# Side-chain choices in a minibinder against a Pseudomonas DUF4145 protein

A phenylalanine flanked by leucines, near the end of a helix, is the landmark of this site on a DUF4145 domain-containing protein from Pseudomonas. Every structure and binding outcome described here was computed, not measured.

Target sequence: MTTPIPKIEIASQLLDTALRHFFSEPPEYFATICLAGAAEELLGRHVEAKGGESSLNSIKNGAVRLSRFLDEEGEPTTAKAIHDLMNNAKNSTKHMNGGDDSTVDFDPRVEARDLLDRGVTNYYQLMGHYELKETALLTRFNNERGA

Starting 76-residue minibinder: RVEFDPDADLTESESAQLVVALLNFDTDLIEAAKKAIRRRMKAEGLPPTKEGFDEALIGLLQSGLAIEYYERYRRR

Modelled complex:
């Protein structure tokens, strides 16, 4: 009836579409957050399946390790606390837990860019395992990251 | 290998590279890294709390790791 569609192809399409919305005029940051969030997660799962460490896990593990040396405020940071901070914008854009949770309070451009950063990092890790292309929008995103 | 003036303002890229350098156990950079994290907290309007510190740390790690992986790709 149907031909299976590889999830790596789905994730690649979602990432490229997220980049298109990020760079559109005017930008569509909430579309970017949703699409990049999905792409980041799928790409991260593929990185882990190939024996690598996803961007999200690298940041979690790095933050937990460094908190012991950097934290002047007492208790060390937990992986759960870091995970929750890193995924707050994605989760709160998609969900509403009752009437008291009817707004979001974050900078949409910053959160969109942060999700793209993790997704793009995962994508480059996978180029050694899959026939993935560096698209024009990926090149633009990397060139503008340092600006 | 990272050389900087602790009294000078670091760029975001320099701050990110500094925080990633700590993952390689360069303890001489700890105080400079704390300064960079606090500067990012202020620049991003993050509260002077542990959560604000952690968010700034996440941001610098993310930027630094993204730069590092892109550089690995470019070398191939």
């Amino acid at each position: 009836m149907t031909t299976p569609i590889p999830k790596i192809e789905i994730a690649s399409q979602l990432l490229d579409t997220a980049l298109r919305h990020f760079f559109s005029e005017p930008p569509e940051y909430f579309a970017t957050i949703c699409l990049a969030g999905a792409a980041e997660e799928l790409l991260g799962r593929h990185v882990e399946a190939k024996g690598g460490e996803s961007s999200l896990n690298s940041i979690k593990n790095g933050a937990v390790r460094l908190s012991r040396f950097l934290d002047e405020e007492g208790e060390p940071t937990t992986a759960k606390a870091i995970h929750d901070l890193m995924n707050n914008a994605k989760n709160s854009t998609k969900h509403m837990n009752g009437g008291d949770d009817s707004t979001v309070d974050f900078d949409p451009r910053v959160e969109a860019r942060d999700l793209l950063d993790r997704g793009v990092t995962n994508y480059y890790q996978l180029m050694g395992h899959y026939e993935l292309k560096e698209t024009a929008l990926l090149t633009r995103f990397n060139n503008e990251r340092g600006a | 290998r990272v050389e900087f003036d602790p009294d000078a303002d670091l760029t975001e890229s320099e701050s990110a590279q500094l925080v990633v350098a700590l993952l390689n156990f360069d303890t001489d950079l700890i105080e400079a890294a704390k300064k960079a994290i606090r500067r990012r907290m202020k620049a991003e309007g993050l509260p002077p709390t542990k959560e604000g510190f952690d968010e700034a740390l996440i941001g610098l790690l993310q930027s630094g790791l993204a730069i590092e992986y892109y550089e690995r790709y470019r070398r191939r």

Each variant was built on the running best, initially this starting design. Swaps always refer to binder residues.

## Along binder helix 3

If Leu65→Pro were tested, it should come out behind the running best. Leu65 had rested against target Ser58, whereas proline held no steady contact and the binder shifted. Proline lacks a backbone NH, so it probably disturbed the helix.

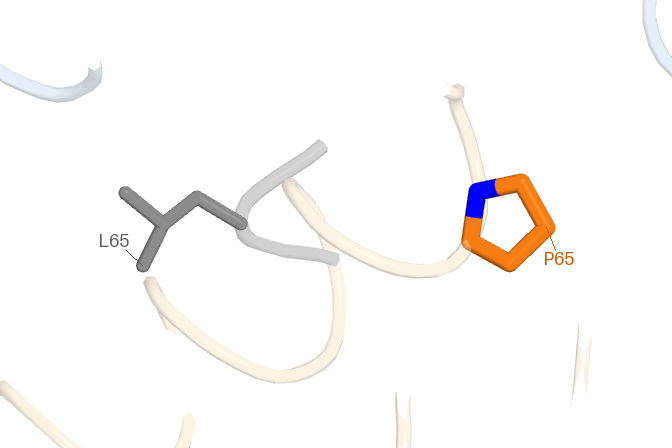
Leu65→Pro, with the old binder laid onto the new pose, shows the old side chain gray and the new one orange, with no target residue (blue in other close-ups) near enough to draw. Here and below, any dashes link polar atoms that lie close in one sampled model; some don't hold up in repeat predictions, and the text doesn't count them.

So, Lys50→Met versus the running best: the variant was predicted to bind far more weakly. Lys50 had formed a salt bridge with target Asp71 and a hydrogen bond to target Thr77. The variant could not be docked reliably, plausibly because methionine keeps the length but loses the charged tip.

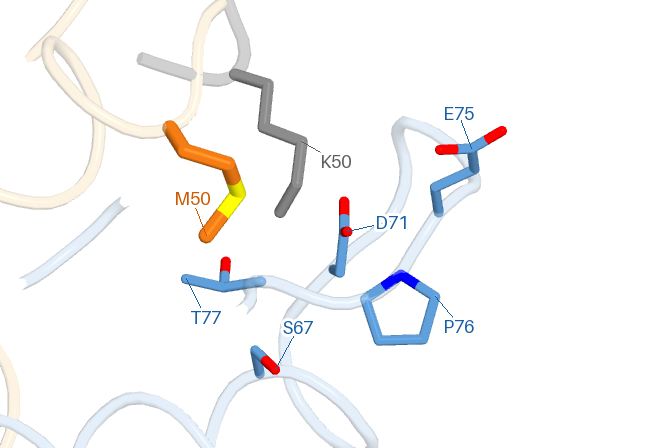
Lys50→Met is overlaid on the earlier pose beside target Asp71, Glu75 and Thr77.

## The end of binder helix 1

Versus the running best, Leu23→Ser was predicted to bind worse. Leucine had covered target Gly62 and Leu66 and made a backbone hydrogen bond to target Arg65. The small, polar serine kept none of this, and binder Phe25 also came away from that arginine.

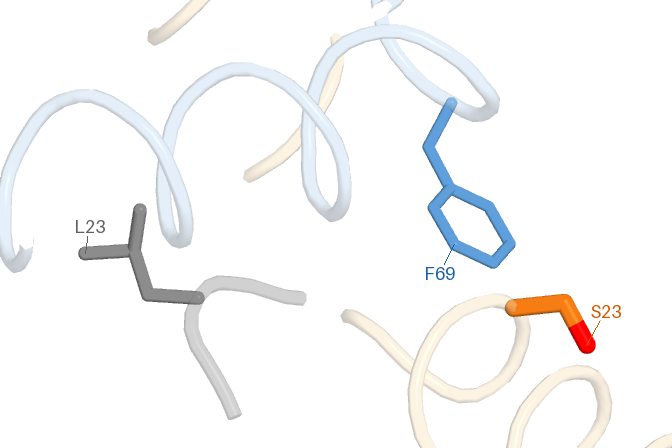
Leu23→Ser appears near target Phe69, with the old binder laid onto the new pose.

Against the target, Leu23→Asp performed worse than the running best in the prediction. The same leucine contacts vanished, and a carboxylate was probably a poor match for that nonpolar patch.

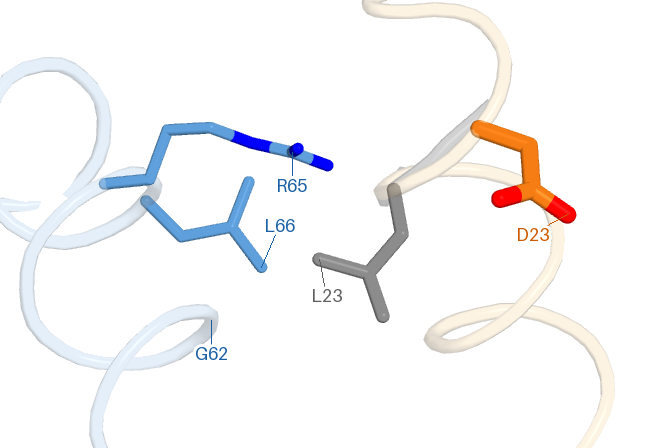
Leu23→Asp is shown with target Gly62, Arg65 and Leu66.

Put to a test, Leu23→Ala should fall behind the running best. Alanine preserved the backbone hydrogen bond to target Arg65 but did not reach target Gly62 or Leu66. Lost hydrophobic packing was therefore the likeliest common cost of all three swaps.

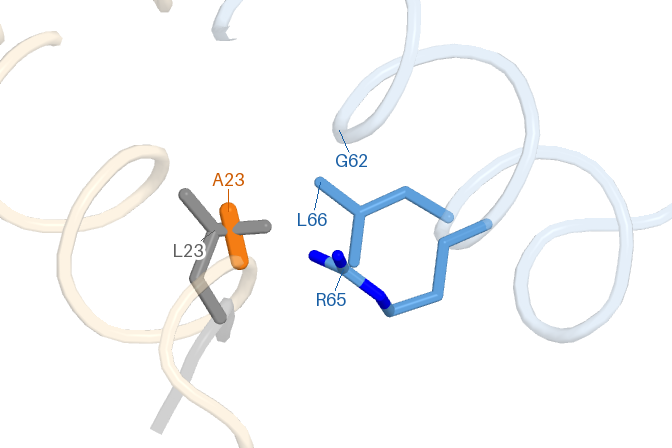
Leu23→Ala is shown with target Gly62, Arg65 and Leu66.

## The binder loop and the long face of helix 3

So, Phe25→Tyr + Asp54→Gly + Tyr73→Arg versus the running best: predicted binding was much weaker. Tyr25 lost target Arg65, and Gly54 lost target Thr77 and Ile82. Arg73 stayed against target Tyr124 and Met127 and formed a salt bridge with target Glu134. Glycine may also have loosened helix 3, but no swap was isolated.

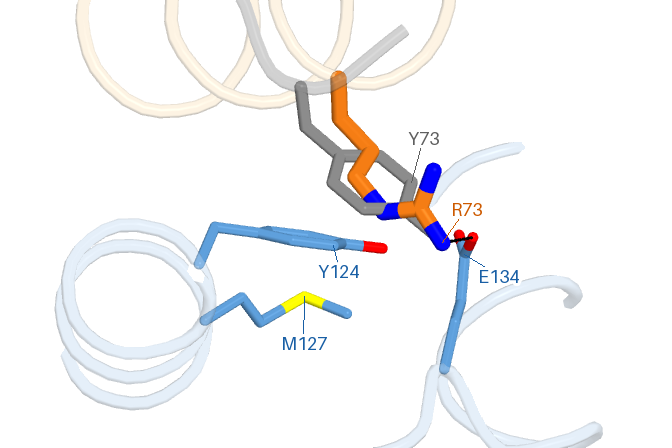
Tyr73→Arg is shown with target Tyr124, Met127 and Glu134.

Versus the running best, Phe25→Asp + Leu57→Trp + Tyr69→Val was computed to bind far worse. Asp25 gave up target Arg65, Val69 lost target Thr121 and Gln125, and Trp57 reached beyond target Ala63 to Ser67 and Leu70. The pose moved, perhaps to accommodate the bulky indole.

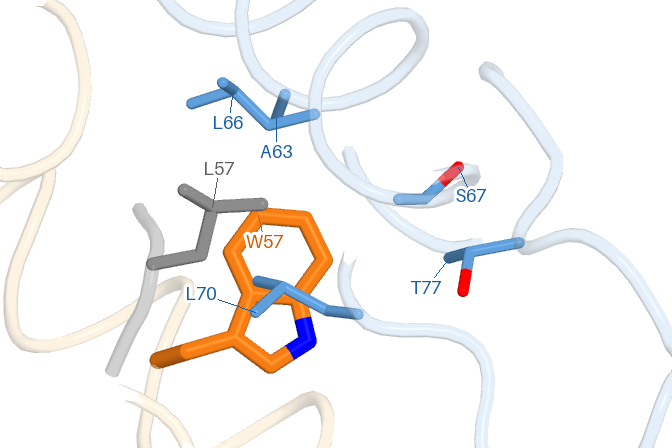
Leu57→Trp is shown with target Ala63, Ser67 and Leu70.

Against the target, Leu22→Phe + Ile30→Leu + Gln62→Pro performed far worse than the running best in the model, and no dependable pose emerged. Leu22 had touched target Leu66 and Leu70, and Ile30 target Phe69. Gln62 had nestled among target Ile59, Asp114, Asp117 and Arg118, hydrogen bonding to Asp114. A mid-helix proline was a plausible culprit, though unproven.

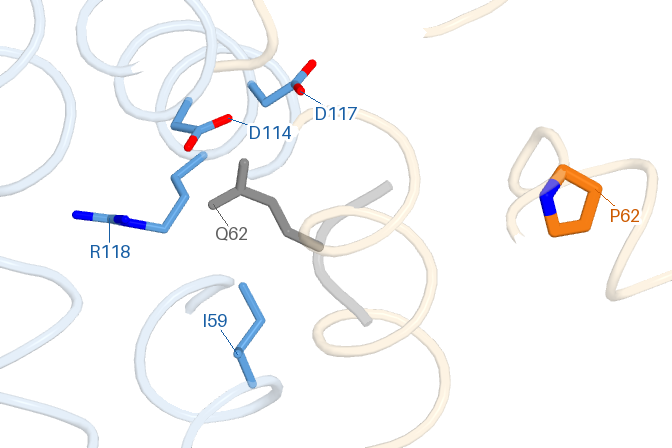
Gln62→Pro is overlaid on the earlier pose beside target Ile59, Asp114, Asp117 and Arg118.

If Ala66→Lys were tested, it should trail the running best. Alanine had only grazed the target. Lysine formed a salt bridge with target Asp117 and touched target Phe141, but also approached target Arg145, whose positive charge may have outweighed those gains.

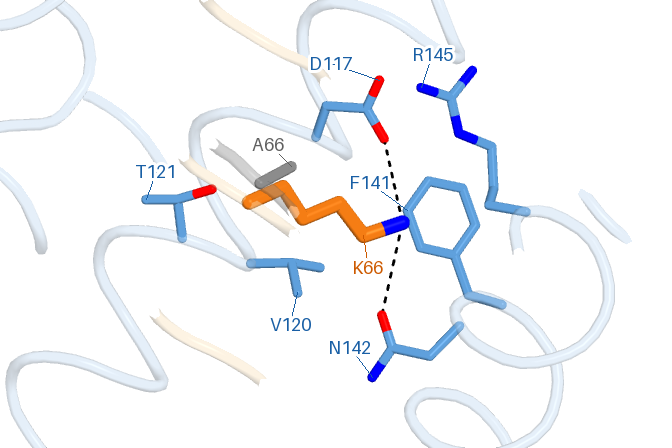
Ala66→Lys is shown with target Asp117, Phe141 and Arg145.

## The target's hydrophobic patches and acidic loop

So, Ile30→Val versus the running best: they were predicted to bind about the same. Both side chains leaned on target Phe69, suggesting that isoleucine's extra carbon added little. Ile30 was retained.

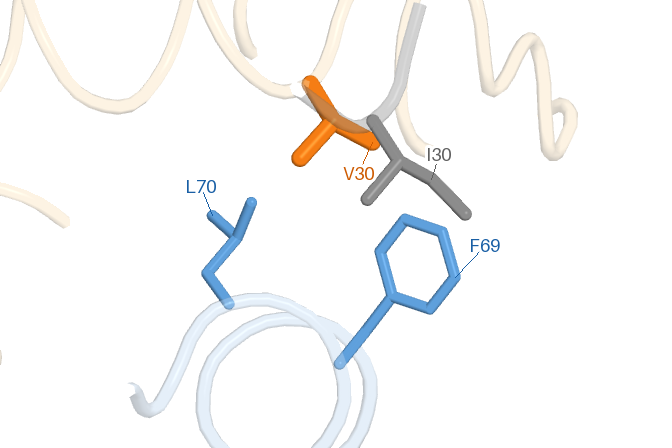
Ile30→Val is shown with target Phe69 and Leu70.

Versus the running best, Lys50→His was predicted to bind far worse, with no trustworthy pose. Histidine is shorter and mostly neutral, so, like methionine, it probably could not replace the salt bridge to target Asp71.

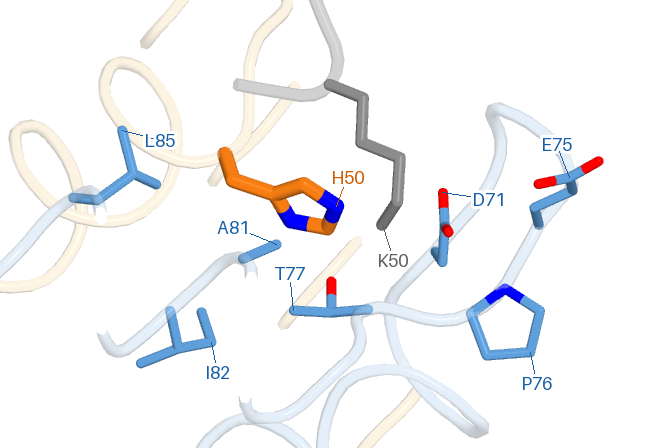
Lys50→His is overlaid on the earlier pose beside target Asp71, Glu75 and Thr77.

Against the target, the modelled Ile58→Met + Leu65→Val + Tyr69→Leu variant fared far worse than the running best and could not be placed with confidence. Ile58 had occupied a hydrophobic cluster of target Ile59, Ile82, Leu85 and Met86, while Leu65 had met target Ser58 and Tyr69 target Thr121 and Gln125. All the replacements were nonpolar, which suggested that shape mattered too.

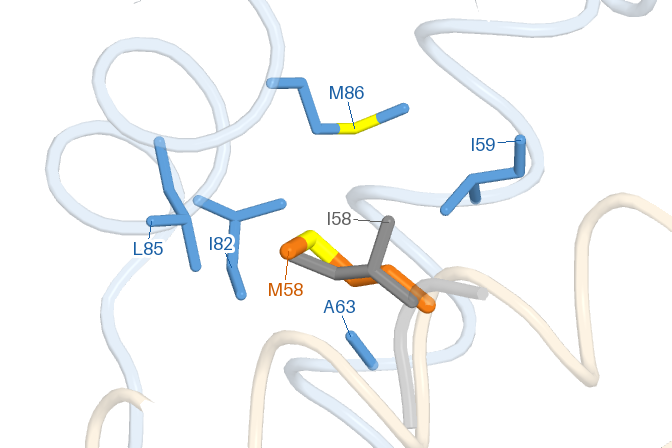
Ile58→Met is shown with target Ile59, Ile82, Leu85 and Met86.

If tested, Lys34→Arg + Asp54→Leu + Tyr73→Phe should finish behind the running best. Arg34 kept the salt bridge to target Glu72 and added hydrogen bonds to the backbone of target Phe69 and Leu70. Leu54 reached target Leu85 but gave up the hydrogen bond to target Thr77, and Phe73 lost target Glu134. The polar losses may have exceeded the gains.

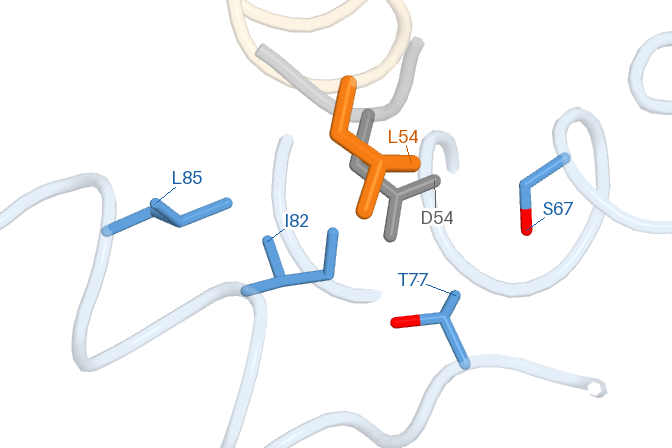
Asp54→Leu is shown with target Ser67, Thr77, Ile82 and Leu85.

So, Ile58→Ala versus the running best: the variant was expected to bind far more weakly, and no reliable complex emerged. This lone swap pointed to Ile58 as an anchor, since a methyl group presumably left the cluster around target Ile82 and Met86 unfilled.

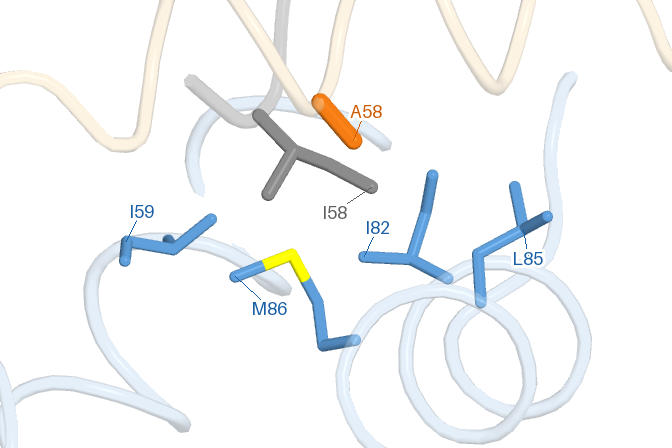
Ile58→Ala is shown with target Ile59, Ile82, Leu85 and Met86.

## The far end of helix 3 and the face of helix 2

Versus the running best, Tyr69→Ala was predicted to bind better, and it was carried forward. Tyrosine had lain against target Thr121 and Gln125, while alanine touched only Thr121. A small, helix-favoring residue may have seated more comfortably, although the contacts alone did not explain the gain. Valine and leucine here had come with other swaps, so neither offered a clean comparison.

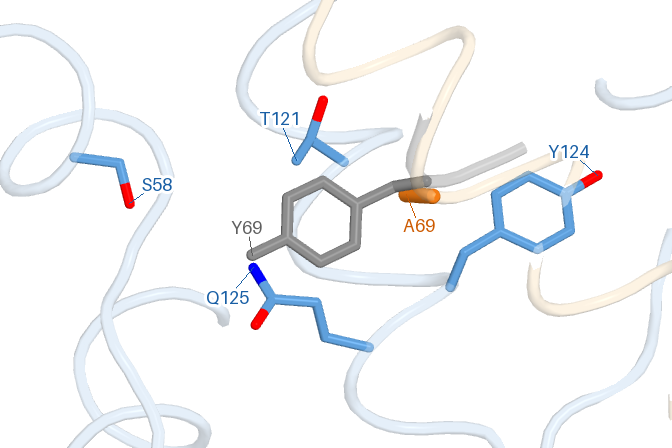
Tyr69→Ala is shown with target Thr121, Tyr124 and Gln125.

Against the target, Glu31→Gly + Ala33→Glu + Lys34→Thr was computed to perform far worse than the running best, leaving no credible pose. Gly31 removed a like charge near target Glu72, but Thr34 removed a salt-bridge partner for it. Glu33 put a charge where alanine had brushed target Leu70. Glycine and threonine may also have destabilized helix 2.

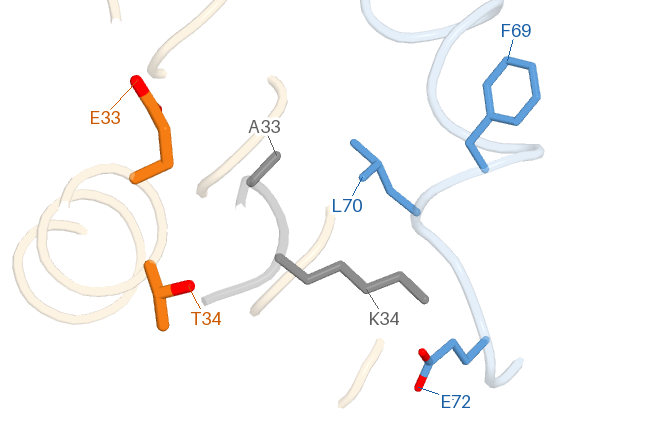
Lys34→Thr + Ala33→Glu is overlaid on the earlier pose beside target Phe69, Leu70 and Glu72.

If Ile30→Phe + Ile37→Val + Glu55→Lys were tested, it should come out far ahead of the running best, and all three swaps were carried forward. Where Ile30 had touched only target Phe69, the new ring also covered target Leu66 and Leu70. Lys55 exchanged contact with target Leu85 for a salt bridge to target Glu111, and Val37 lost a glancing contact with target Leu70. Broader packing and charge pairing both plausibly helped, but their shares could not be separated.

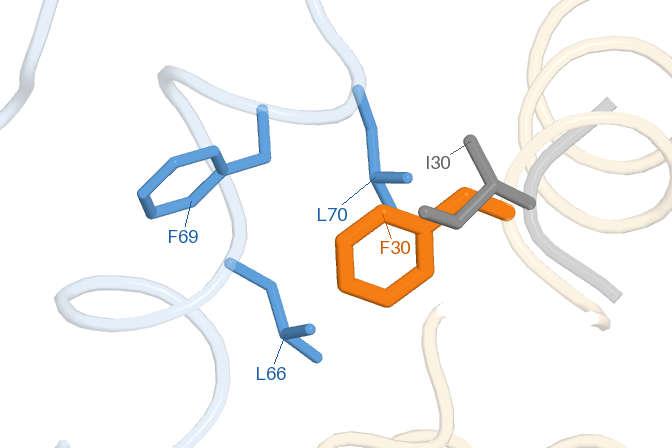
Ile30→Phe is shown with target Leu66, Phe69 and Leu70.

## The middle of the interface

So, Gln62→Tyr versus the running best: modelled binding was weaker. Tyrosine kept a hydrogen bond to target Arg118 and reached target Met86, but lost the hydrogen bonds to target Asp114 and the contact with target Asp117. Glutamine's compact amide, both donor and acceptor, seemed better suited to this polar pocket.

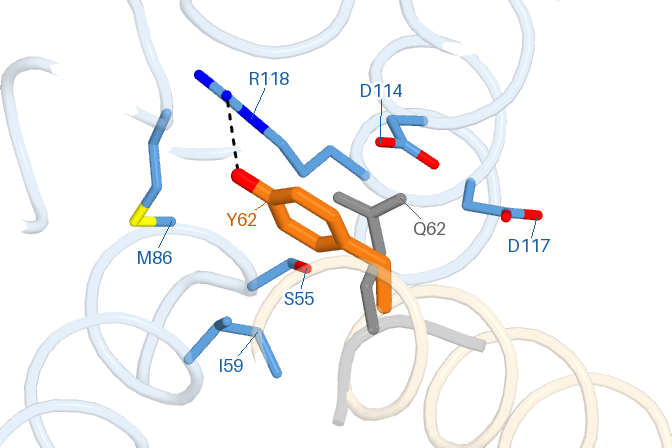
Gln62→Tyr is shown with target Met86, Asp114, Asp117 and Arg118.

Versus the running best, Leu22→Trp + Arg40→Asp + Leu61→Trp was predicted to bind far worse, with no convincing placement. Leu61 had fitted against target Ile59, Gly62 and Ala63, while Leu22 had by then only skimmed target Leu66. Two indoles may have crowded that helix, masking any benefit from reversing the charge near target Arg113.

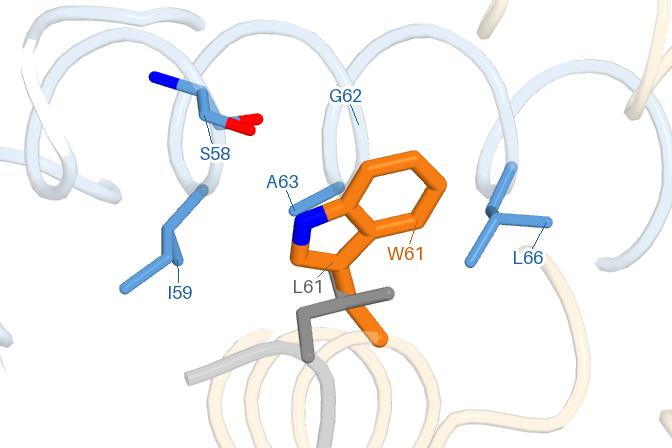
Leu61→Trp is shown with target Ile59, Gly62, Ala63 and Leu66.

## What this target wants from a binder

The best design overall carried Ile30→Phe + Ile37→Val + Glu55→Lys + Tyr69→Ala. Its interface was confidently modelled, and it was predicted to bind far better than the start.

Final sequence: RVEFDPDADLTESESAQLVVALLNFDTDLFEAAKKAVRRRMKAEGLPPTKEGFDKALIGLLQSGLAIEAYERYRRR

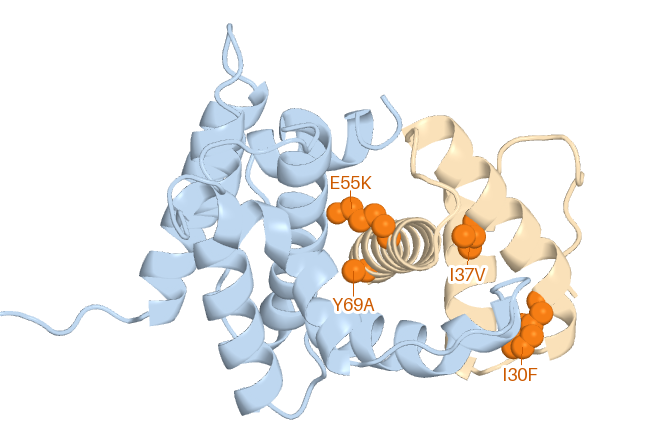
The whole final complex shows the target pale blue, the binder pale orange and the side chains that differ from the start as orange spheres.

The predictions favored an interface carried mainly by binder helix 3. Single swaps supported a long, positive Lys50 near target Asp71, a branched hydrophobic Ile58 in the cluster around target Ile82, the Gln62 amide at target Asp114, and small alanines at binder positions 66 and 69. Leucine was preferred at binder position 23, although it made no steady contact in the final model.

Combined swaps gave less direct support to an aromatic binder residue 30 over target Leu66, Phe69 and Leu70, and a positive binder residue 55 facing target Glu111. The favored design also kept binder Asp54 hydrogen bonded to target Ser67 and Thr77, binder Leu57 and Leu61 against target Ala63, and binder Tyr70 and Tyr73 against target Tyr124.

The predictions argued against neutralizing binder Lys50, shrinking binder Ile58 or Leu23, placing a lysine beside target Arg145, and putting proline in helix 3. Helical glycines and tryptophans facing the target's Ile59 to Leu70 stretch also looked unfavorable, though they appeared only alongside other swaps.